Researcher: The target is an HTH-like domain from Propionibacterium: MSVRYRCIHREEGNYPVRSMCRWAKVSKSGYYAWRNWSKSSIAERREDLTAIIVKFFDESEQTYGYRPYGYRRIHAELTRSGIKASRDMVRKIMAAEGLVA

The starting nanobody is: QVQLQESGGGLVQAGGSLRLSCKASGITSNDYISTWYRQAPGKERELVALIYREHVIYTVDSVKGRFTISRDNVQNTVYLEMNNLKPEDTAVYYCNAYLNSDHGSYWGQGTQVTVSS

The two are predicted to dock like this:
Amino acid sequence: MSVRYRCIHREEGNYPVRSMCRWAKVSKSGYYAWRNWSKSSIAERREDLTAIIVKFFDESEQTYGYRPYGYRRIHAELTRSGIKASRDMVRKIMAAEGLVA
Amino acid sequence: QVQLQESGGGLVQAGGSLRLSCKASGITSNDYISTWYRQAPGKERELVALIYREHVIYTVDSVKGRFTISRDNVQNTVYLEMNNLKPEDTAVYYCNAYLNSDHGSYWGQGTQVTVSS
Repeated sequence: MSVRYRCIHREEGNYPVRSMCRWAKVSKSGYYAWRNWSKSSIAERREDLTAIIVKFFDESEQTYGYRPYGYRRIHAELTRSGIKASRDMVRKIMAAEGLVA
Repeated sequence: QVQLQESGGGLVQAGGSLRLSCKASGITSNDYISTWYRQAPGKERELVALIYREHVIYTVDSVKGRFTISRDNVQNTVYLEMNNLKPEDTAVYYCNAYLNSDHGSYWGQGTQVTVSS
């Protein structure tokens, strides 16, 4: 269910929400309830942080050695960029996303 | 094919303003991270500002209050509004888009900003 909602959310601005809900076989009210929860400051910060970690991980693979960074180096990159996250949070997110150095 | 086209650079006097644009083509989703970087001669590339969805995630301290990143998801265009420009802002400015859909990182060609005293 949340995978379908994330797909719809990703395409907001490109297609009408009601059409995407019909295509994904979810209710429009269910999508807006999910979106409202996902707009909470805690969930929103975690989703943004997850996307940024995945970006930095993928870019580390493309930069040197063809070996992606572990969570300590990703955390160092976030810190250099002024993005606040604990090292443990970075480790947990990378584990949840299957990002292995 | 994802392509990024930067525009809006140029020569400007200190205290002046510029707005950089980065138009993305070939994107089928608004689920991408937009970043402006800059590189002055002889220096390492510096991350200037980062926006994801409607959230400005980062703006480097040296430009806070002067530069604003924004994004138009209908036009797939990212902007960097630069006010009160200083000679130390002189650099080539690059836009970057990271697409979650293909895990791809895409770069524009860069646009020169030169701030004269």

Modeller: All structures and binding effects here are computed predictions, not experimental measurements.

Researcher: Numbering sequentially along each chain, what does E54M in the nanobody's CDR2 do?

Modeller: Predicted binding is essentially unchanged. Glu54 sits near the target's Glu44, another negative charge. Methionine removes that pairing but finds no lasting contact of its own, so the repulsion probably costs little. Glu54 stays.

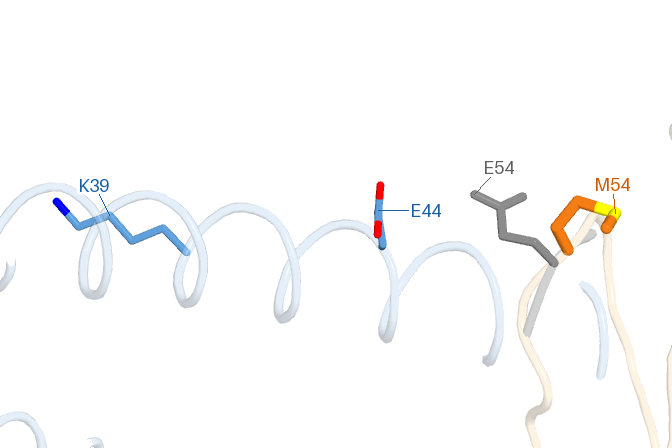
E54M near the target's Lys39 and Glu44, with the old side chain gray, the new one orange and target residues blue. Dashes in these pictures mark polar contacts in a single prediction; only those that persist from model to model count as bonds in the text.

Researcher: What about D31Q in CDR1?

Modeller: The mutant comes out level in the prediction. Neither aspartate nor glutamine engages the target steadily from here. The binder's Arg53 and His55 settle against the target's Glu47 and Asp48 respectively, without evident benefit, so the starting design stands.

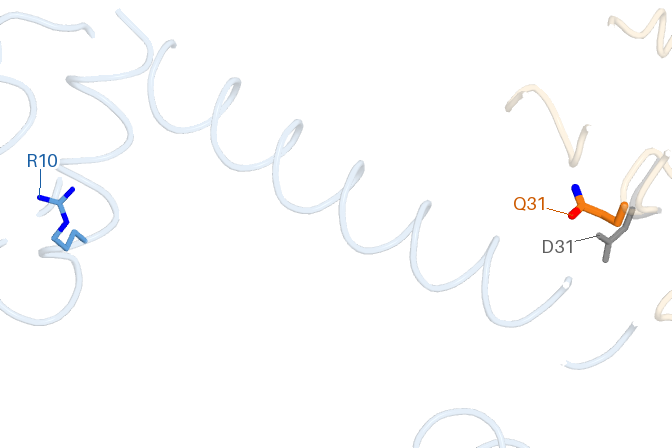
D31Q, shown with the target's Arg10.

Researcher: And S105T in CDR3?

Modeller: Predicted affinity holds steady. Serine and threonine both carry a hydroxyl, and both lie against the target's Glu59 and hydrogen-bond to it. The extra methyl group seems to add nothing, and Ser105 is retained.

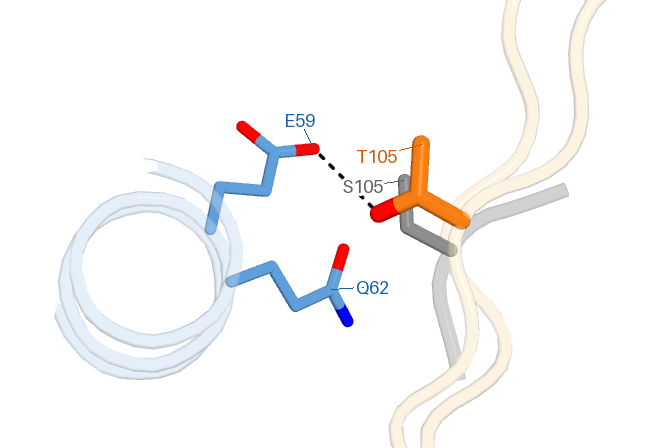
S105T with the target's Glu59 and Gln62.

Researcher: How does the mutant combining I33V in CDR1 and H103R in CDR3 fare?

Modeller: Predicted affinity rises, making it the best design so far. His103 hydrogen-bonds to the target's Asp58, whereas the longer, positively charged arginine forms a salt bridge with it. At position 33, the smaller valine still touches the target's Ala51 and Lys55 but lets go of Ile52. The charge pairing is a plausible source of the gain, though neither mutation is tested alone. Both carry forward.

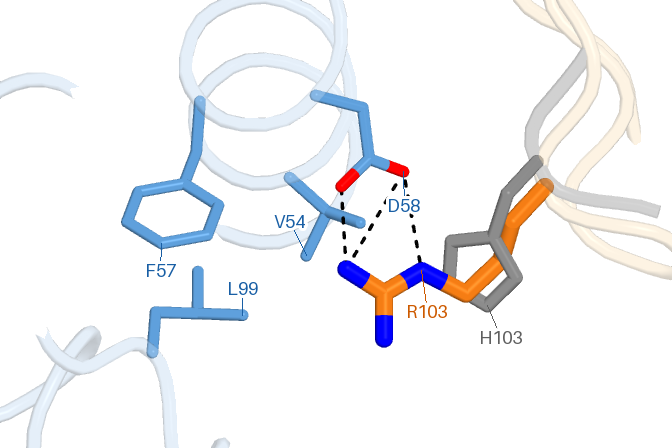
H103R with the target's Val54, Phe57, Asp58 and Leu99.

Researcher: What happens with T35Y, at the end of CDR1?

Modeller: Predicted binding is weaker. Thr35 only grazes the target's Lys55, while tyrosine rests against it. The binder's Tyr37 also gains a hydrogen bond to that lysine, and Arg103 reaches the target's Val54. However, the binder's Val33 loses Lys55, and Ser105 loses its hydrogen bond to the target's Glu59. The large ring may disturb its neighbours more than it helps, so threonine stays.

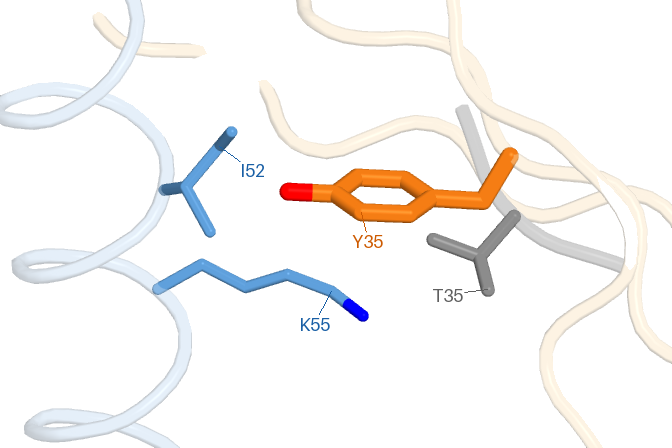
T35Y beside the target's Ile52 and Lys55.

Researcher: What does Y98W do in CDR3?

Modeller: It leaves predicted binding about the same. Tyr98 lies across the target's Val54, Lys55 and Asp58 and hydrogen-bonds to the aspartate. Tryptophan preserves all of this and extends to Ala51, while the binder's Arg103 picks up Val54. Either aromatic side chain appears to supply what is useful, a broad face with a hydrogen-bond donor. Tyrosine is kept.

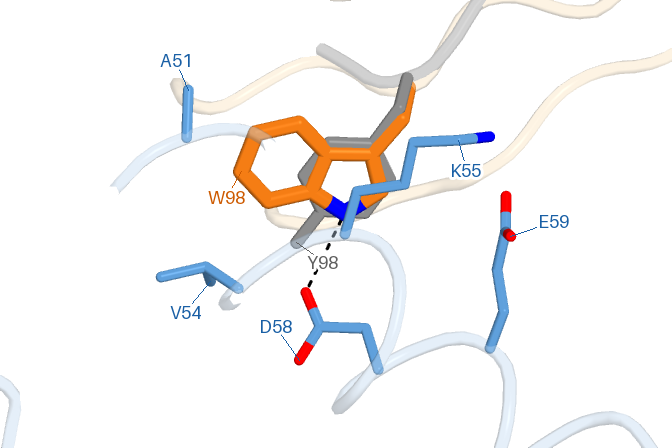
Y98W with the target's Ala51, Val54, Lys55, Asp58 and Glu59.

Researcher: And Y98K at the same position?

Modeller: Predicted affinity falls sharply. The mutant cannot be placed reliably on the target, so there are no new contacts to interpret. Lysine might look like a partner for the target's Asp58, but a flexible charged chain presumably cannot replace the ring that covers Val54 and Lys55. The mutation is dropped.

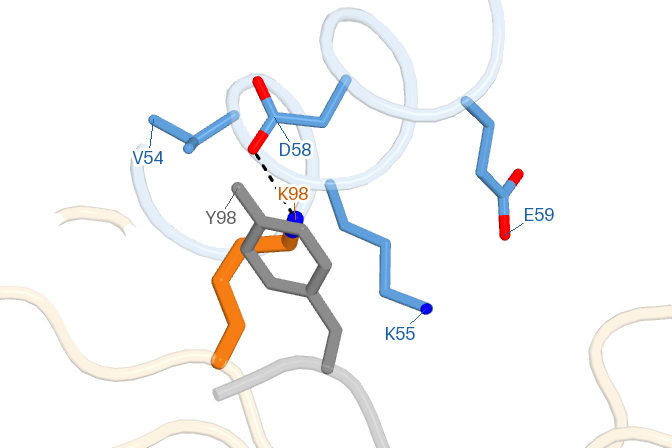
Y98K with the target's Val54, Lys55, Asp58 and Glu59.

Researcher: How about L50Y in CDR2?

Modeller: This mutant comes out behind in the prediction. Leu50 meets the target's Ile52, and tyrosine adds Ile83, but the surrounding contacts rearrange. The binder's Ile57 loses the target's Asp48 and Ile52, and Val33 trades Ala51 for Ile52. New contacts from the binder's Tyr37 to Lys55 and Val56 to Asp48 do not make up the difference. Tyrosine may crowd this hydrophobic patch, and leucine stays.

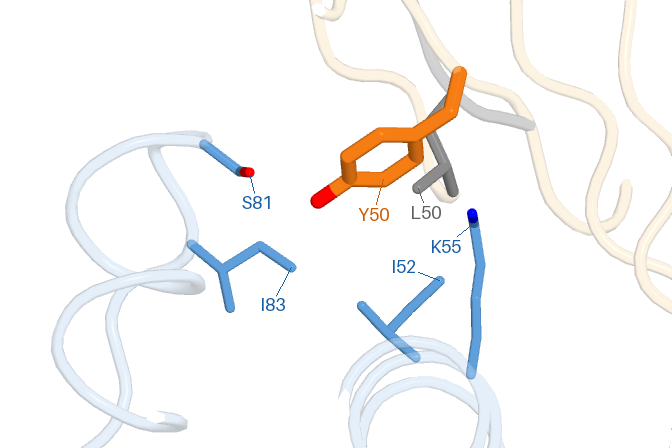
L50Y among the target's Ile52, Lys55, Ser81 and Ile83.

Researcher: What comes of N100L in CDR3?

Modeller: Predicted binding is stronger, and the mutation joins the best design so far. Asn100 hardly reaches the target's Ala51, whereas leucine nestles against both Ala51 and Val54. These form a nonpolar patch on a helix, which probably suits a hydrocarbon side chain better than an amide. The binder's framework Tyr37 also gains a hydrogen bond to the target's Lys55, though that bond appears in mutants with weaker predicted binding too.

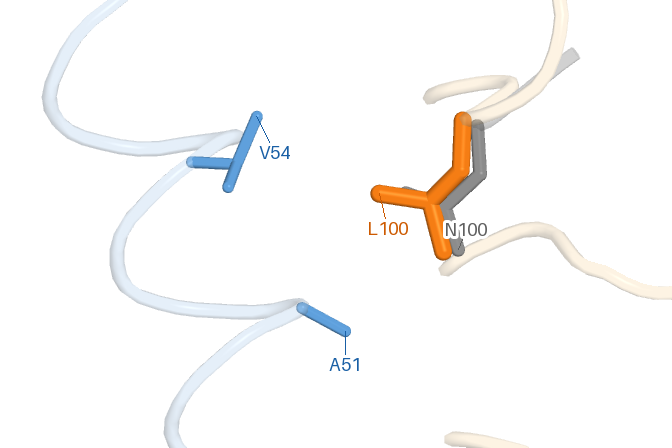
N100L beside the target's Ala51 and Val54.

Researcher: What about Y58N in CDR2 together with Y98E in CDR3?

Modeller: The pair is predicted to weaken binding. Tyr58 touches the target's Ser81, Gly82 and Ile83 and hydrogen-bonds to the Ser81 backbone; asparagine loses that bond and the Gly82 contact. Glu98 gives up the target's Val54 and the hydrogen bond to Asp58, placing a negative charge beside that aspartate instead. The whole binder shifts, and its Ile57 leaves the target's Asp48 and Ile83. Repulsion may contribute, but the mutations' effects cannot be separated. Neither is kept.

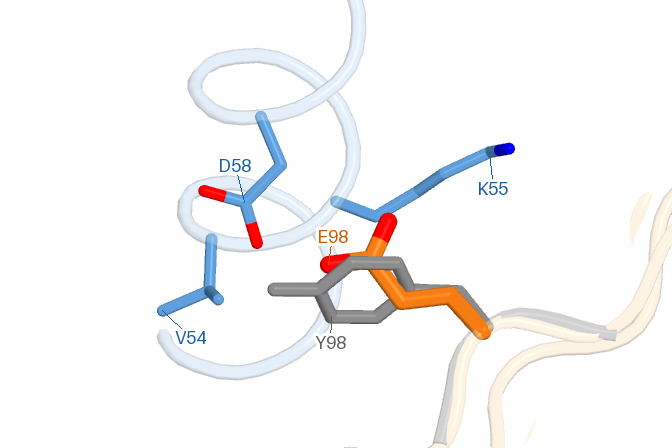
Y98E with the target's Val54, Lys55 and Asp58, the old binder superimposed on the new pose.

Researcher: How does N96Y in CDR3 turn out?

Modeller: Predicted binding is reduced. Asn96 hydrogen-bonds to the target's Lys55, while tyrosine leans on that lysine and bonds to Glu59 instead. The binder's Tyr37 and Ser105 lose their hydrogen bonds to those same residues, and its Tyr58 loses the target's Ile83. The ring seems to disrupt a polar network that an amide fits, so Asn96 remains.

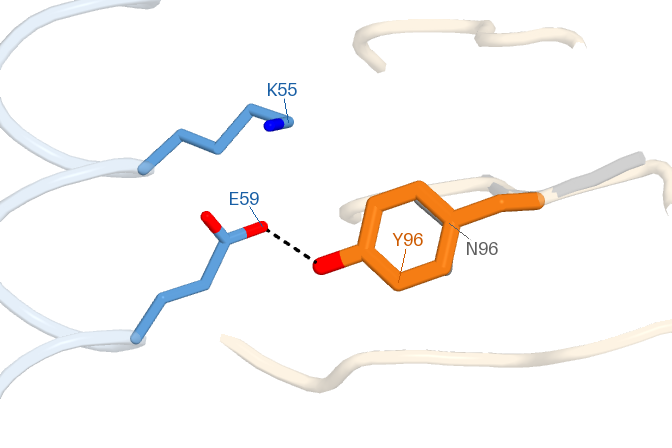
N96Y with the target's Lys55 and Glu59, the old binder superimposed on the new pose.

Researcher: And Y58T in CDR2?

Modeller: It comes out ahead in the prediction and becomes the best design so far. Threonine gives up the ring's close contact with the target's Ser81 and Gly82 but still touches Ile83, and it hydrogen-bonds to the backbone of Gly82 as well as Ser81. A hydroxyl on a short side chain may be better placed to meet the backbone where the target's helix gives way to a loop.

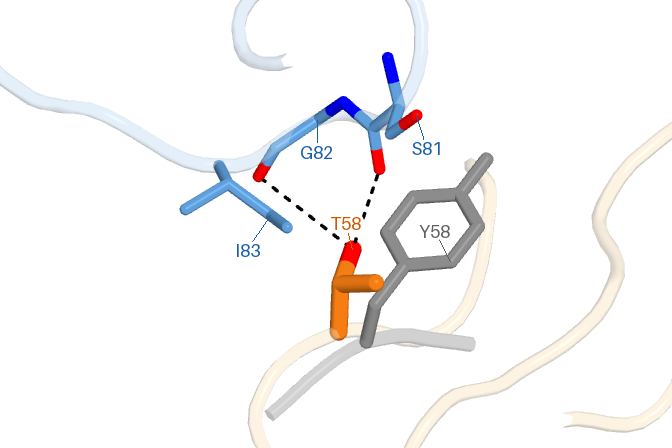
Y58T beside the target's Ser81, Gly82 and Ile83.

Researcher: What do I57R and T58E do together in CDR2?

Modeller: Predicted affinity hardly moves. Ile57 contacts the target's Asp48, Ile52 and Ile83, whereas arginine finds no stable partner. Glu58 touches the target's Gly82 and Ile83 without threonine's backbone hydrogen bonds. The binder's His55 also loses its bond to Asp48, while Leu50 gains the target's Phe56. The contacts do not explain why these losses cost so little. Neither mutation carries forward.

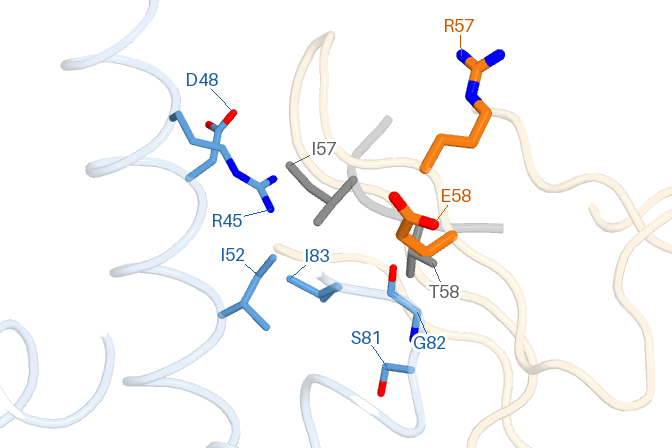
I57R and T58E with the target's Arg45, Asp48, Ile52, Ser81, Gly82 and Ile83.

Researcher: What about I57F on its own?

Modeller: Predicted affinity falls. Phenylalanine keeps none of isoleucine's contacts with the target's Asp48, Ile52 and Ile83, although the binder's Leu50 again gains Phe56. Being hydrophobic is apparently not enough here. Yet arginine loses the same contacts in the preceding pair without a net penalty, so their loss is at most a partial explanation. Ile57 stays.

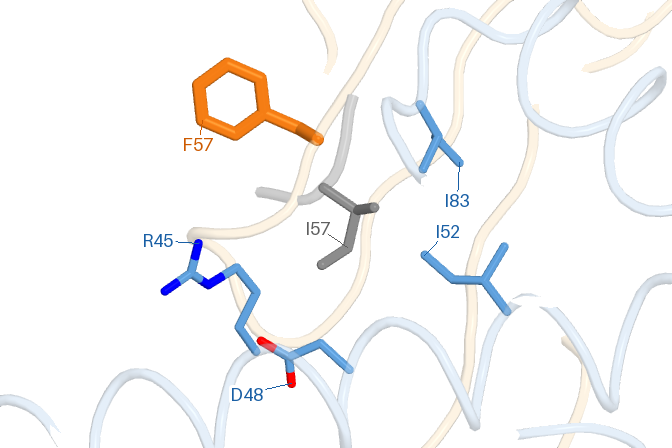
I57F with the target's Arg45, Asp48, Ile52 and Ile83.

Researcher: How does Y98R in CDR3 fare?

Modeller: Predicted binding is far weaker. Arginine forms a salt bridge with the target's Asp58 and still touches Lys55, but loses tyrosine's close fit against Val54 and Asp58. The binder's Leu50 gains Lys55, while Ser105 loses its hydrogen bond to the target's Glu59. Taken with the lysine, glutamate and tryptophan mutants, this suggests that an aromatic face matters more here than complementary charge. Tyr98 remains.

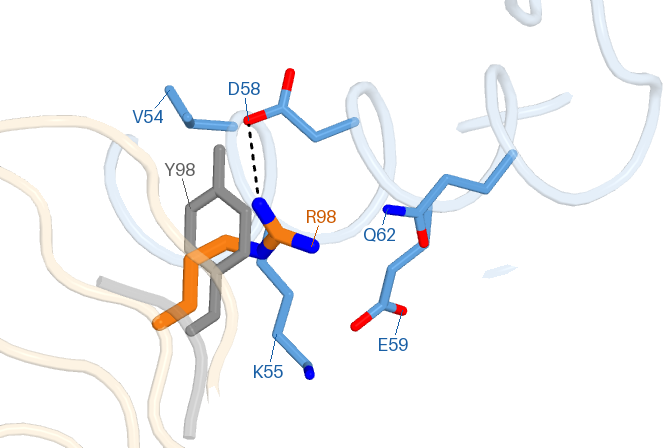
Y98R with the target's Val54, Lys55, Asp58, Glu59 and Gln62.

Researcher: And N96Q combined with L100F, both in CDR3?

Modeller: The mutant is roughly level with the best design so far in the prediction. Glutamine keeps the hydrogen bond to the target's Lys55 and adds Glu59. Phe100 touches the target's Ala51 and Val54, where leucine now touches only Ala51. Elsewhere, the backbone of the binder's Arg103 bonds to the target's Gln62, but the binder's Val33 and Tyr98 lose Ala51 and Val54 respectively. Gains and losses may cancel, and neither mutation is adopted.

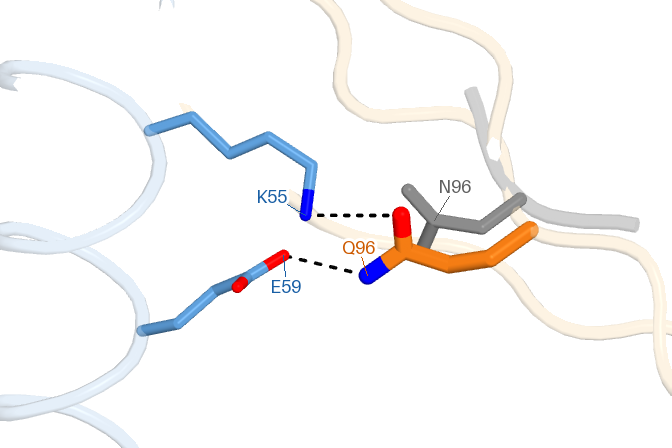
N96Q beside the target's Lys55 and Glu59.

Researcher: What does I57Y do in CDR2?

Modeller: Predicted binding is effectively unchanged. Tyrosine keeps contact with the target's Asp48 and Ile52, exchanges Ile83 for Arg45, and hydrogen-bonds to Asp48. Its hydroxyl may anchor the ring in a way phenylalanine cannot, but it brings no advantage over isoleucine, which stays.

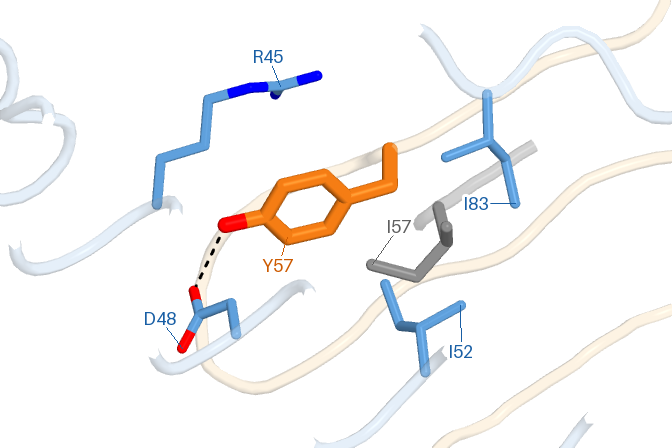
I57Y with the target's Arg45, Asp48, Ile52 and Ile83.

Researcher: Which design is best overall?

Modeller: The one carrying I33V, Y58T, N100L and H103R. Its predicted binding is far stronger than the starting design's, with moderate confidence in the modelled interface. Its sequence is: QVQLQESGGGLVQAGGSLRLSCKASGITSNDYVSTWYRQAPGKERELVALIYREHVITTVDSVKGRFTISRDNVQNTVYLEMNNLKPEDTAVYYCNAYLLSDRGSYWGQGTQVTVSS

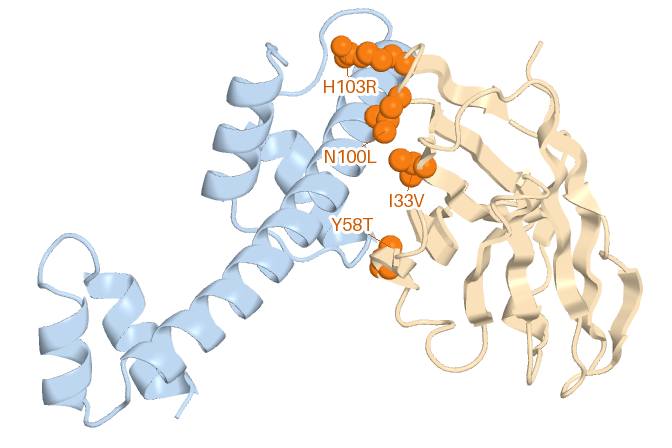
The final complex, with the target pale blue, the binder pale orange and side chains that differ from the start as orange spheres.

Researcher: What does this target want from a binder?

Modeller: The predictions favor covering the nonpolar parts of the target's helix while pairing with the charges around them. Binder position 98 wants an aromatic hydrogen-bond donor, tyrosine or tryptophan, over the target's Val54, Lys55 and Asp58. Aliphatic side chains at binder positions 33, 50, 57 and 100 cover the target's Ala51, Ile52 and Ile83, with leucine preferred to asparagine at 100.

Around this core, the binder's Arg53 pairs with the target's Glu47 and Asp48, and Arg103, favored together with Val33, pairs with Asp58. An amide at binder position 96 and a small hydroxyl side chain at 105 suit the target's Lys55 and Glu59, while threonine at 58 suits the backbone of Ser81 and Gly82.

The predictions argue most strongly against a charged residue at binder position 98, even one that makes a salt bridge. They also disfavor phenylalanine at 57 and tyrosine at 35, 50 or 96, where the tyrosine's new contacts come with losses for its neighbours.